# A minibinder against a DUF4351 domain-containing protein

The target is a DUF4351 domain-containing protein from Thiotrichaceae.

Target sequence: MILSPVYEKSRNQAMLQGHIEERYSVVENLLKLRFGIDEALSQLIEPLVQMPREESLQLLMQCSREELLAQFEQT

Starting binder: QQAESFFSRAAAREARRLFRQYGAREARRIIRDTMRLLRRNLHGRNARRARRILRIFARALDRIIRQEEEEEHEHHQ

In silico complex, binder last:
Amino acid sequence: MILSPVYEKSRNQAMLQGHIEERYSVVENLLKLRFGIDEALSQLIEPLVQMPREESLQLLMQCSREELLAQFEQT
Amino acid sequence: QQAESFFSRAAAREARRLFRQYGAREARRIIRDTMRLLRRNLHGRNARRARRILRIFARALDRIIRQEEEEEHEHHQ
Repeated sequence: MILSPVYEKSRNQAMLQGHIEERYSVVENLLKLRFGIDEALSQLIEPLVQMPREESLQLLMQCSREELLAQFEQT
Repeated sequence: QQAESFFSRAAAREARRLFRQYGAREARRIIRDTMRLLRRNLHGRNARRARRILRIFARALDRIIRQEEEEEHEHHQ
């Protein structure tokens, strides 16, 4: 196992991963609380995390399940 | 406000669903963890709104848990 050159990069990735995981957890938990999570809603986690945090919170708290799915369906 | 009253009714319905699906312990954990994450990472107007709605959710869940525990004790024969 070769860890020396990757060690510093993996620490930076762990810090970034921690922030990303917290953003994913907030979105996932809010979806669970409001609707229960399924495959369709789980597909929205990524785009919701990519949005500015205040805007994603607004959508998660204001939209119905169907409005949220329509927001990202791209028809 | 009217929007908050609407969320309060929705929160009670969803809290009952969470209790039936996950049980009291897991449902409380989800709410607590979400509240902690919101407090730590978010300080804007929408974050305060979300935390307020989560408190309504938590109160609804606690009421449902107390009702279910009392019904179990009454039906204990």

All structures here are computed rather than measured, so every effect on binding is a prediction.

## Helix 2 and the adjoining loop

What happens if the swap L38V shortens a leucine in the binder's second helix?

Prediction: The variant is predicted to bind worse than the baseline, which for now is the starting design. L38 rests against target L57, whereas the valine variant cannot be placed reliably on the target. Valine is shorter and less suited to a helix, and either property could matter.

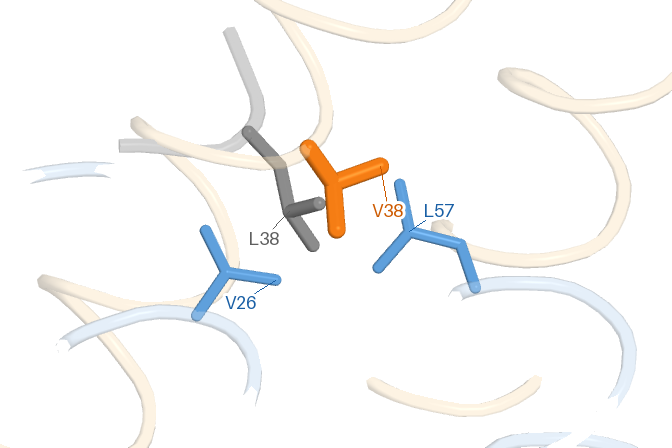
Binder swap L38V near target V26 and L57, with the old side chain gray, the new one orange and target residues blue. In every panel, a dashed line is a polar contact in that particular model; a bond that most other predictions lack is treated as absent in the text.

How does the binder take L18W/T34L/G44R, which enlarges residues in helix 1, helix 2 and the loop?

Prediction: This step is predicted to be deleterious. In the baseline, binder L18 meets target L33, T34 hydrogen-bonds to target N29 while lying against L30 and L33, and the backbone of G44 bonds to target E54. The variant has no dependable binding mode. Crowding or the loss of threonine's hydroxyl could be responsible, but the swaps cannot be judged separately.

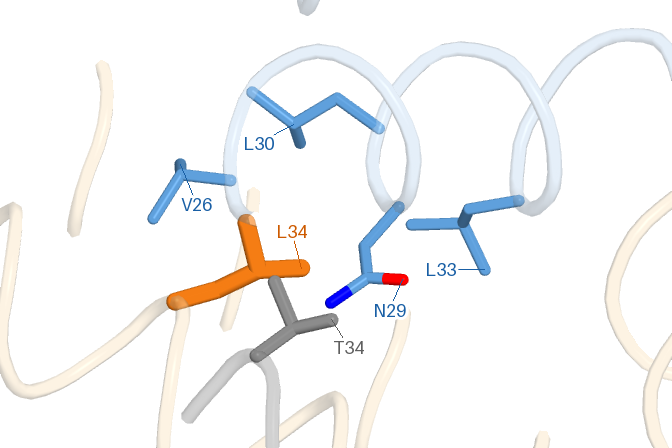
Binder swap T34L beside target V26, N29, L30 and L33.

What about L42M, which trades a branched side chain in the loop for an unbranched one?

Prediction: It is a predicted gain, and M42 enters the baseline. Like leucine, methionine lies against target R53 and L57, but it also reaches target V26. Its longer, more flexible chain probably fits this largely nonpolar patch better, although binder I31 loses touch with target L33.

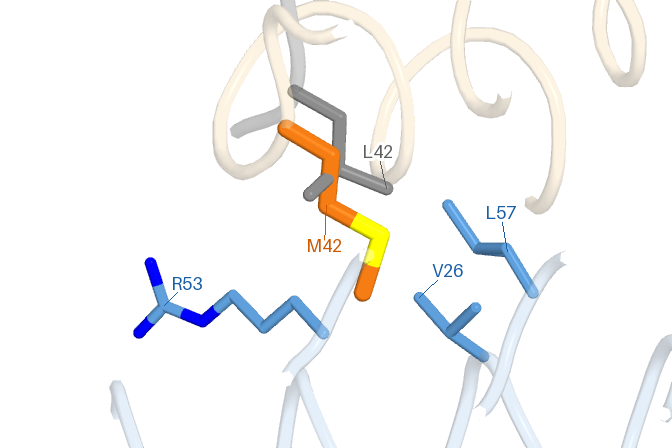
Binder swap L42M with target V26, R53 and L57.

## The start of helix 3

Binder N46 faces an acidic target residue, E54. What does a positive charge do here, in N46K?

Prediction: Lysine makes a poorer predicted binder. Asparagine ties itself to target E54 through side-chain and backbone hydrogen bonds, and also touches L57 and Q58. Lysine still lies against E54 and bonds to Q58, but the bonds to E54 vanish and no salt bridge replaces them. Binder A50 picks up target L57, while M42 loses V26. The geometry of a short amide seems to matter more here than opposite charge.

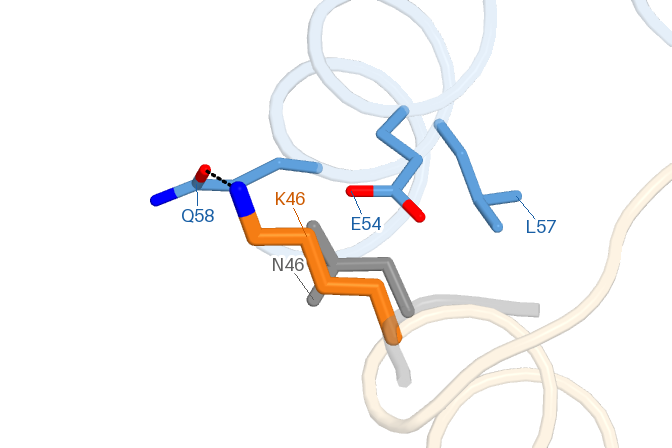
Binder swap N46K with target E54, L57 and Q58.

Suppose the opening turns of this helix are remodeled with R45N/N46P/A50F. What follows?

Prediction: A large predicted loss follows, and the variant finds no convincing pose. Binder R45 only grazes target E54, but N46 is bonded to it and A50 sits against target M61. Proline has neither a backbone NH nor an amide side chain to offer, and phenylalanine may be too large for alanine's space. Either could contribute.

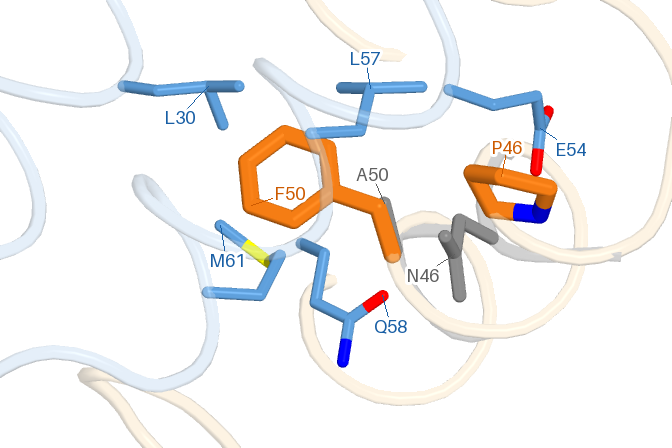
Binder swaps N46P and A50F, laid onto the earlier design's pose, with target L30, E54, L57, Q58 and M61.

What if only position 45 changes, through R45Y?

Prediction: The swap is predicted to be neutral, so the baseline keeps arginine. Tyrosine, like arginine, merely brushes target E54, and a new contact between binder L38 and target V26 brings no evident benefit. The positive charge at this position appears to contribute little.

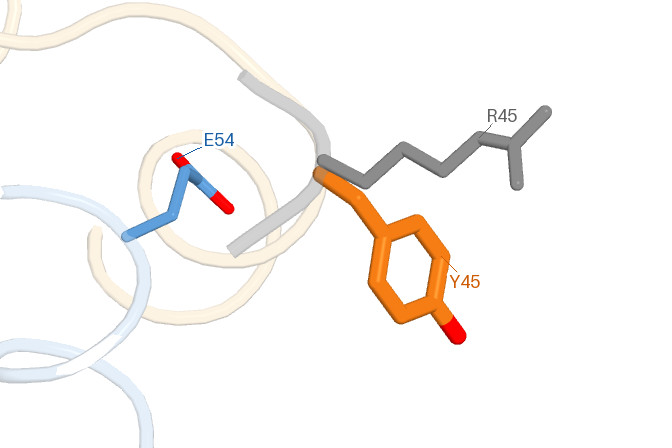
Binder swap R45Y near target E54.

Next comes L38I/N46F, an isomer of leucine in helix 2 and an aromatic ring in helix 3. How does the pair fare?

Prediction: Together they are predicted to be damaging. Binder I38 gives up target L57 and hardly reaches V26. F46 lies against target L57 and Q58 but makes none of asparagine's bonds to E54. Binder R17 and M42 also lose contact with target F35 and V26, respectively. The result echoes the earlier swaps at both positions, without showing which costs more.

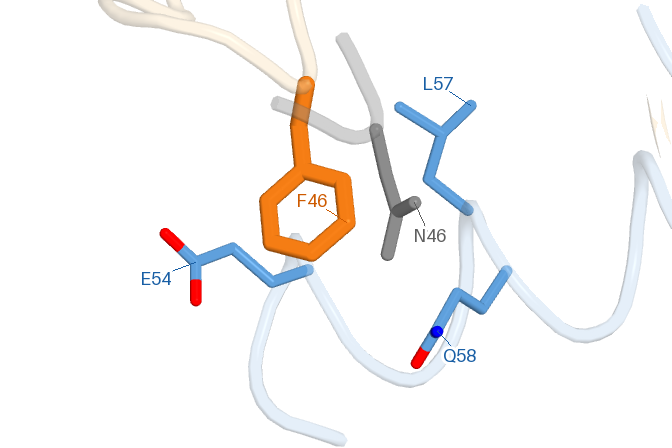
Binder swap N46F with target E54, L57 and Q58.

## The faces toward target R34 and M61

What does F6L do, near the beginning of helix 1?

Prediction: Predicted binding is essentially unchanged, and the swap is not kept. Binder F6 only skims target R34, and leucine has no lasting contact with the target. The ring is probably too peripheral to matter much.

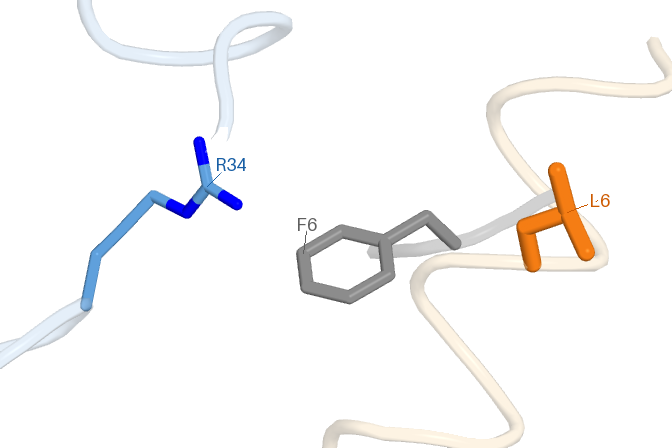
Binder swap F6L near target R34.

And A3Y/L54M, which puts longer side chains in helices 1 and 3?

Prediction: This variant is predicted to bind worse. Both positions start with only glancing contacts. Binder Y3 now settles against target M61 and Q62, and M54 against target L33, but binder L38 loses target L57. The added contacts may come at the expense of fit elsewhere, so touching more of the target is no guarantee of a gain.

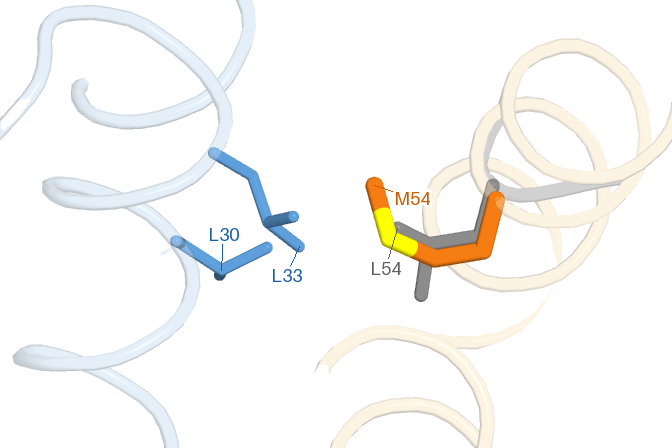
Binder swap L54M with target L30 and L33.

What comes of N41H/I53R, a ring at the end of helix 2 and a charge in helix 3?

Prediction: The pair is predicted to be beneficial and joins the baseline. Binder H41 preserves asparagine's hydrogen bond and packing with target E22, along with its backbone bond to target R53. The binder's own new R53 lies against target M61, as isoleucine does, and adds a hydrogen bond to that residue's backbone. Arginine can do both because its long stem ends in a polar group. That may outweigh its closeness to the like-charged target R34, though neither swap is tested alone.

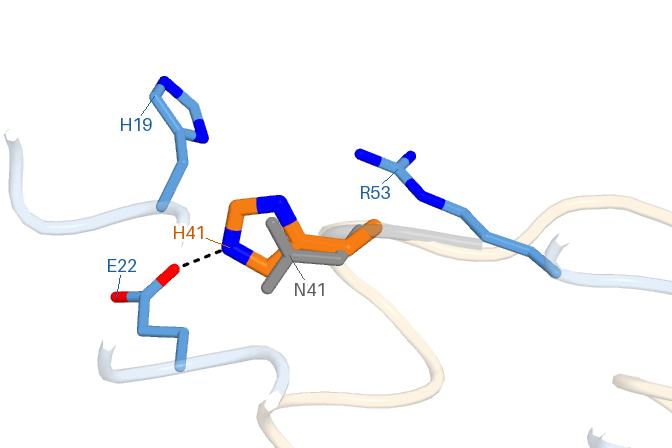
Binder swap N41H with target H19, E22 and R53.

## The middle of helix 2 and its surroundings

How does the interface respond to T34R/M42W/G44N, with larger residues in helix 2 and the loop?

Prediction: The result is a far poorer predicted binder, with no trustworthy pose. Baseline T34 bonds to target N29 and touches L30, M42 fits against target V26, R53 and L57, and G44 by now only grazes target E54. Arginine and tryptophan may overfill closely packed sites, and replacing glycine could strain the loop. Their separate effects are unknown.

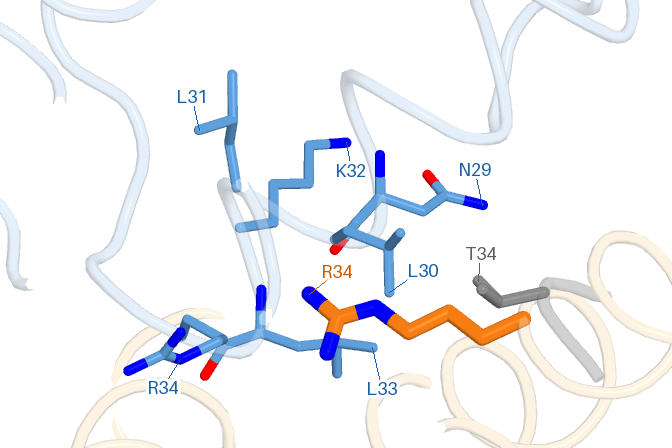
Binder swap T34R, laid onto the earlier design's pose, with target N29, L30, L31, K32, L33 and R34.

What can A10Q/R45P/D62E do, at positions in helices 1 and 3 that have little or no contact with the target?

Prediction: The step is predicted to be advantageous, and all three swaps are carried forward. Binder Q10 just reaches target R34, P45 brushes target E54 as arginine does, and E62 stays clear of the target. Binder L38 gains target V26, while N46 loses Q58. These contacts do not explain the gain. Proline often suits the first turn of a helix and might steady neighboring N46, but that is conjecture.

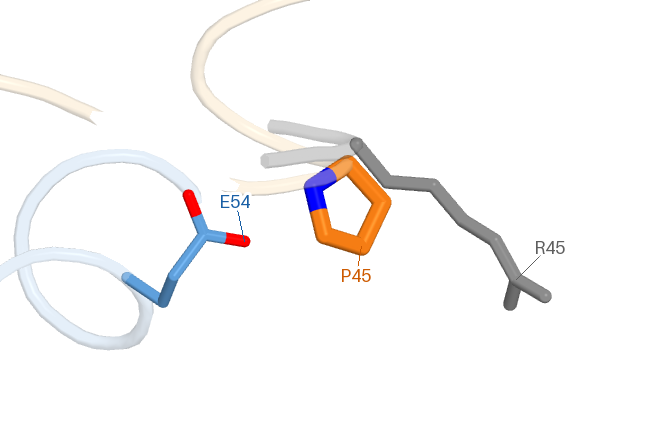
Binder swap R45P near target E54.

What if two positions in helix 2 become valine, in T34V/L38V?

Prediction: This is predicted to be strongly deleterious, and the variant's placement is uncertain. Valine resembles binder T34 in shape but lacks the hydroxyl for bonding to target N29. At position 38 it shortens a leucine that now rests on target V26. L38V alone is a predicted loss in the starting design, so the threonine swap need not be the whole cause.

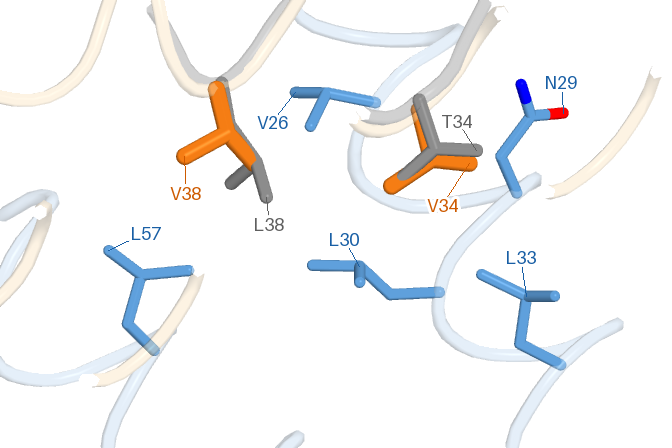
Binder swaps T34V and L38V, laid onto the earlier design's pose, with target V26, N29, L30, L33 and L57.

## The surface around target N29

D33Q removes a negative charge from helix 2. How does it fare with the lysine swap in helix 3, as D33Q/N46K?

Prediction: The variant is predicted to bind much worse. Binder Q33 hydrogen-bonds to target N29, which aspartate hardly touches. K46, however, abandons target E54 and only skims Q62. Binder L38 and M42 both lose target V26, and H41 loses its backbone bond to target R53. This suggests that the binder shifts once its hold on E54 is gone.

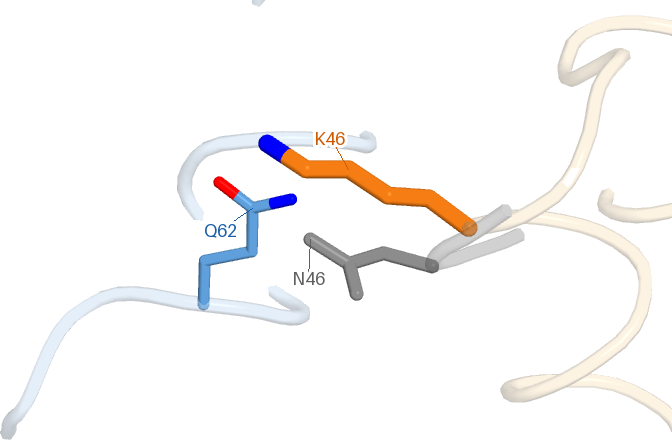
Binder swap N46K near target Q62, with the old binder laid onto the new pose.

What happens with a different partner in helix 3, in D33Q/L54M?

Prediction: The predicted loss is large. Binder Q33 bonds to target S25 and N29, and M54 reaches target L33 and M61. Binder R17, Y22 and I30 gain contacts too. Yet binder T34 loses its hydrogen bond and packing with target N29, and binder E14 loses its salt bridge to target R34. The new contacts seem to displace more valuable ones.

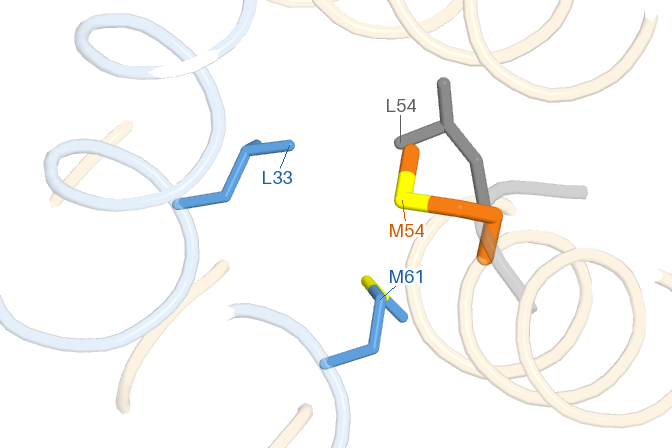
Binder swap L54M with target L33 and M61.

Does an acidic residue near the binder's N terminus alter that picture, in Q2E/D33Q/L54M?

Prediction: This too is predicted to bind far worse than the baseline. Binder position 2 stays off the target either way, Q33 bonds to target N29, and M54 again meets target L33 and M61. Binder Y22, I30 and L38 gain contacts, but T34 no longer packs against target N29 or L33, and binder R36 loses its salt bridge to target E22. Again the fit around T34 appears disturbed.

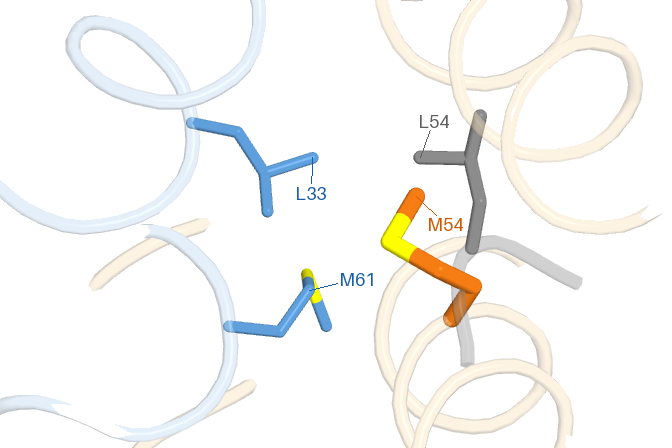
Binder swap L54M, within Q2E/D33Q/L54M, beside target L33 and M61.

What does D33Q do by itself?

Prediction: It is predicted to be tolerated, with no clear gain, and the baseline stands. Binder Q33 gains the bond to target N29 while R36 loses its salt bridge to target E22, perhaps an even trade. The large losses in the preceding steps therefore probably arise from N46K and L54M, alone or through their pairing with glutamine.

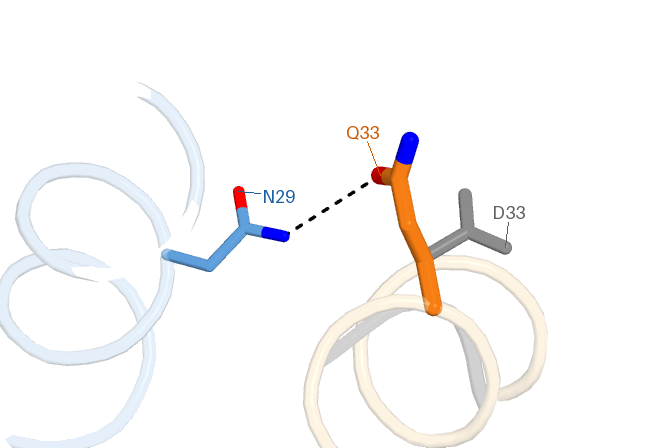
Binder swap D33Q beside target N29.

## The interface as a whole

The best design carries A10Q/N41H/L42M/R45P/I53R/D62E. It is predicted to bind far better than the starting design, and its interface is modeled with confidence.

Final binder: QQAESFFSRQAAREARRLFRQYGAREARRIIRDTMRLLRRHMHGPNARRARRRLRIFARALERIIRQEEEEEHEHHQ

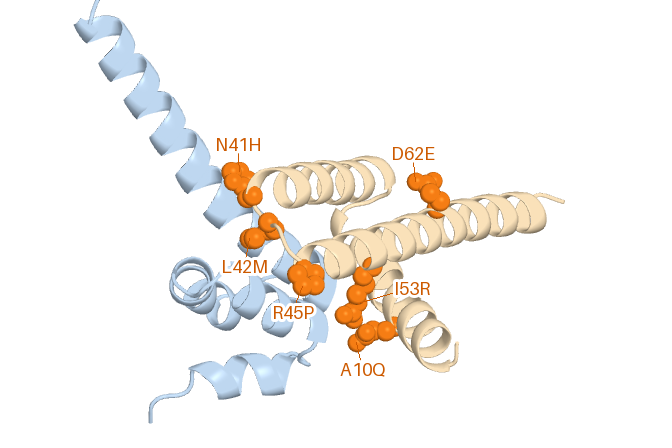
The final complex, with the target pale blue, the binder pale orange and side chains that differ from the start as orange spheres.

What does this target want from a binder? The predictions favor a closely fitted nonpolar center. Binder L37, L38 and M42 gather around target V26, with methionine also reaching L57, and binder L18, I30 and F57 cover target L33. Leucine is favored over valine at position 38 and methionine over leucine at 42, while small A50 sits against target M61.

Around that center, the predictions favor well-placed polar groups. The clearest case is asparagine at binder position 46, bonded to target E54. Threonine at 34 bonds to target N29, and every variant replacing it is a predicted loss, though always alongside other swaps. Histidine at 41 and arginine at 53, favored as a pair, combine packing with hydrogen bonds to target E22 and M61. Salt bridges join binder R36 and R40 to target E22, and binder E14 to target R34, although these are not swapped directly.

Binder positions 6, 33 and 45 allow some variation. The predictions argue against replacing N46 or shortening L38, and against combinations that put bulky residues at 34, 42 or 50, or methionine at 54. New contacts are best judged by whether the existing ones survive.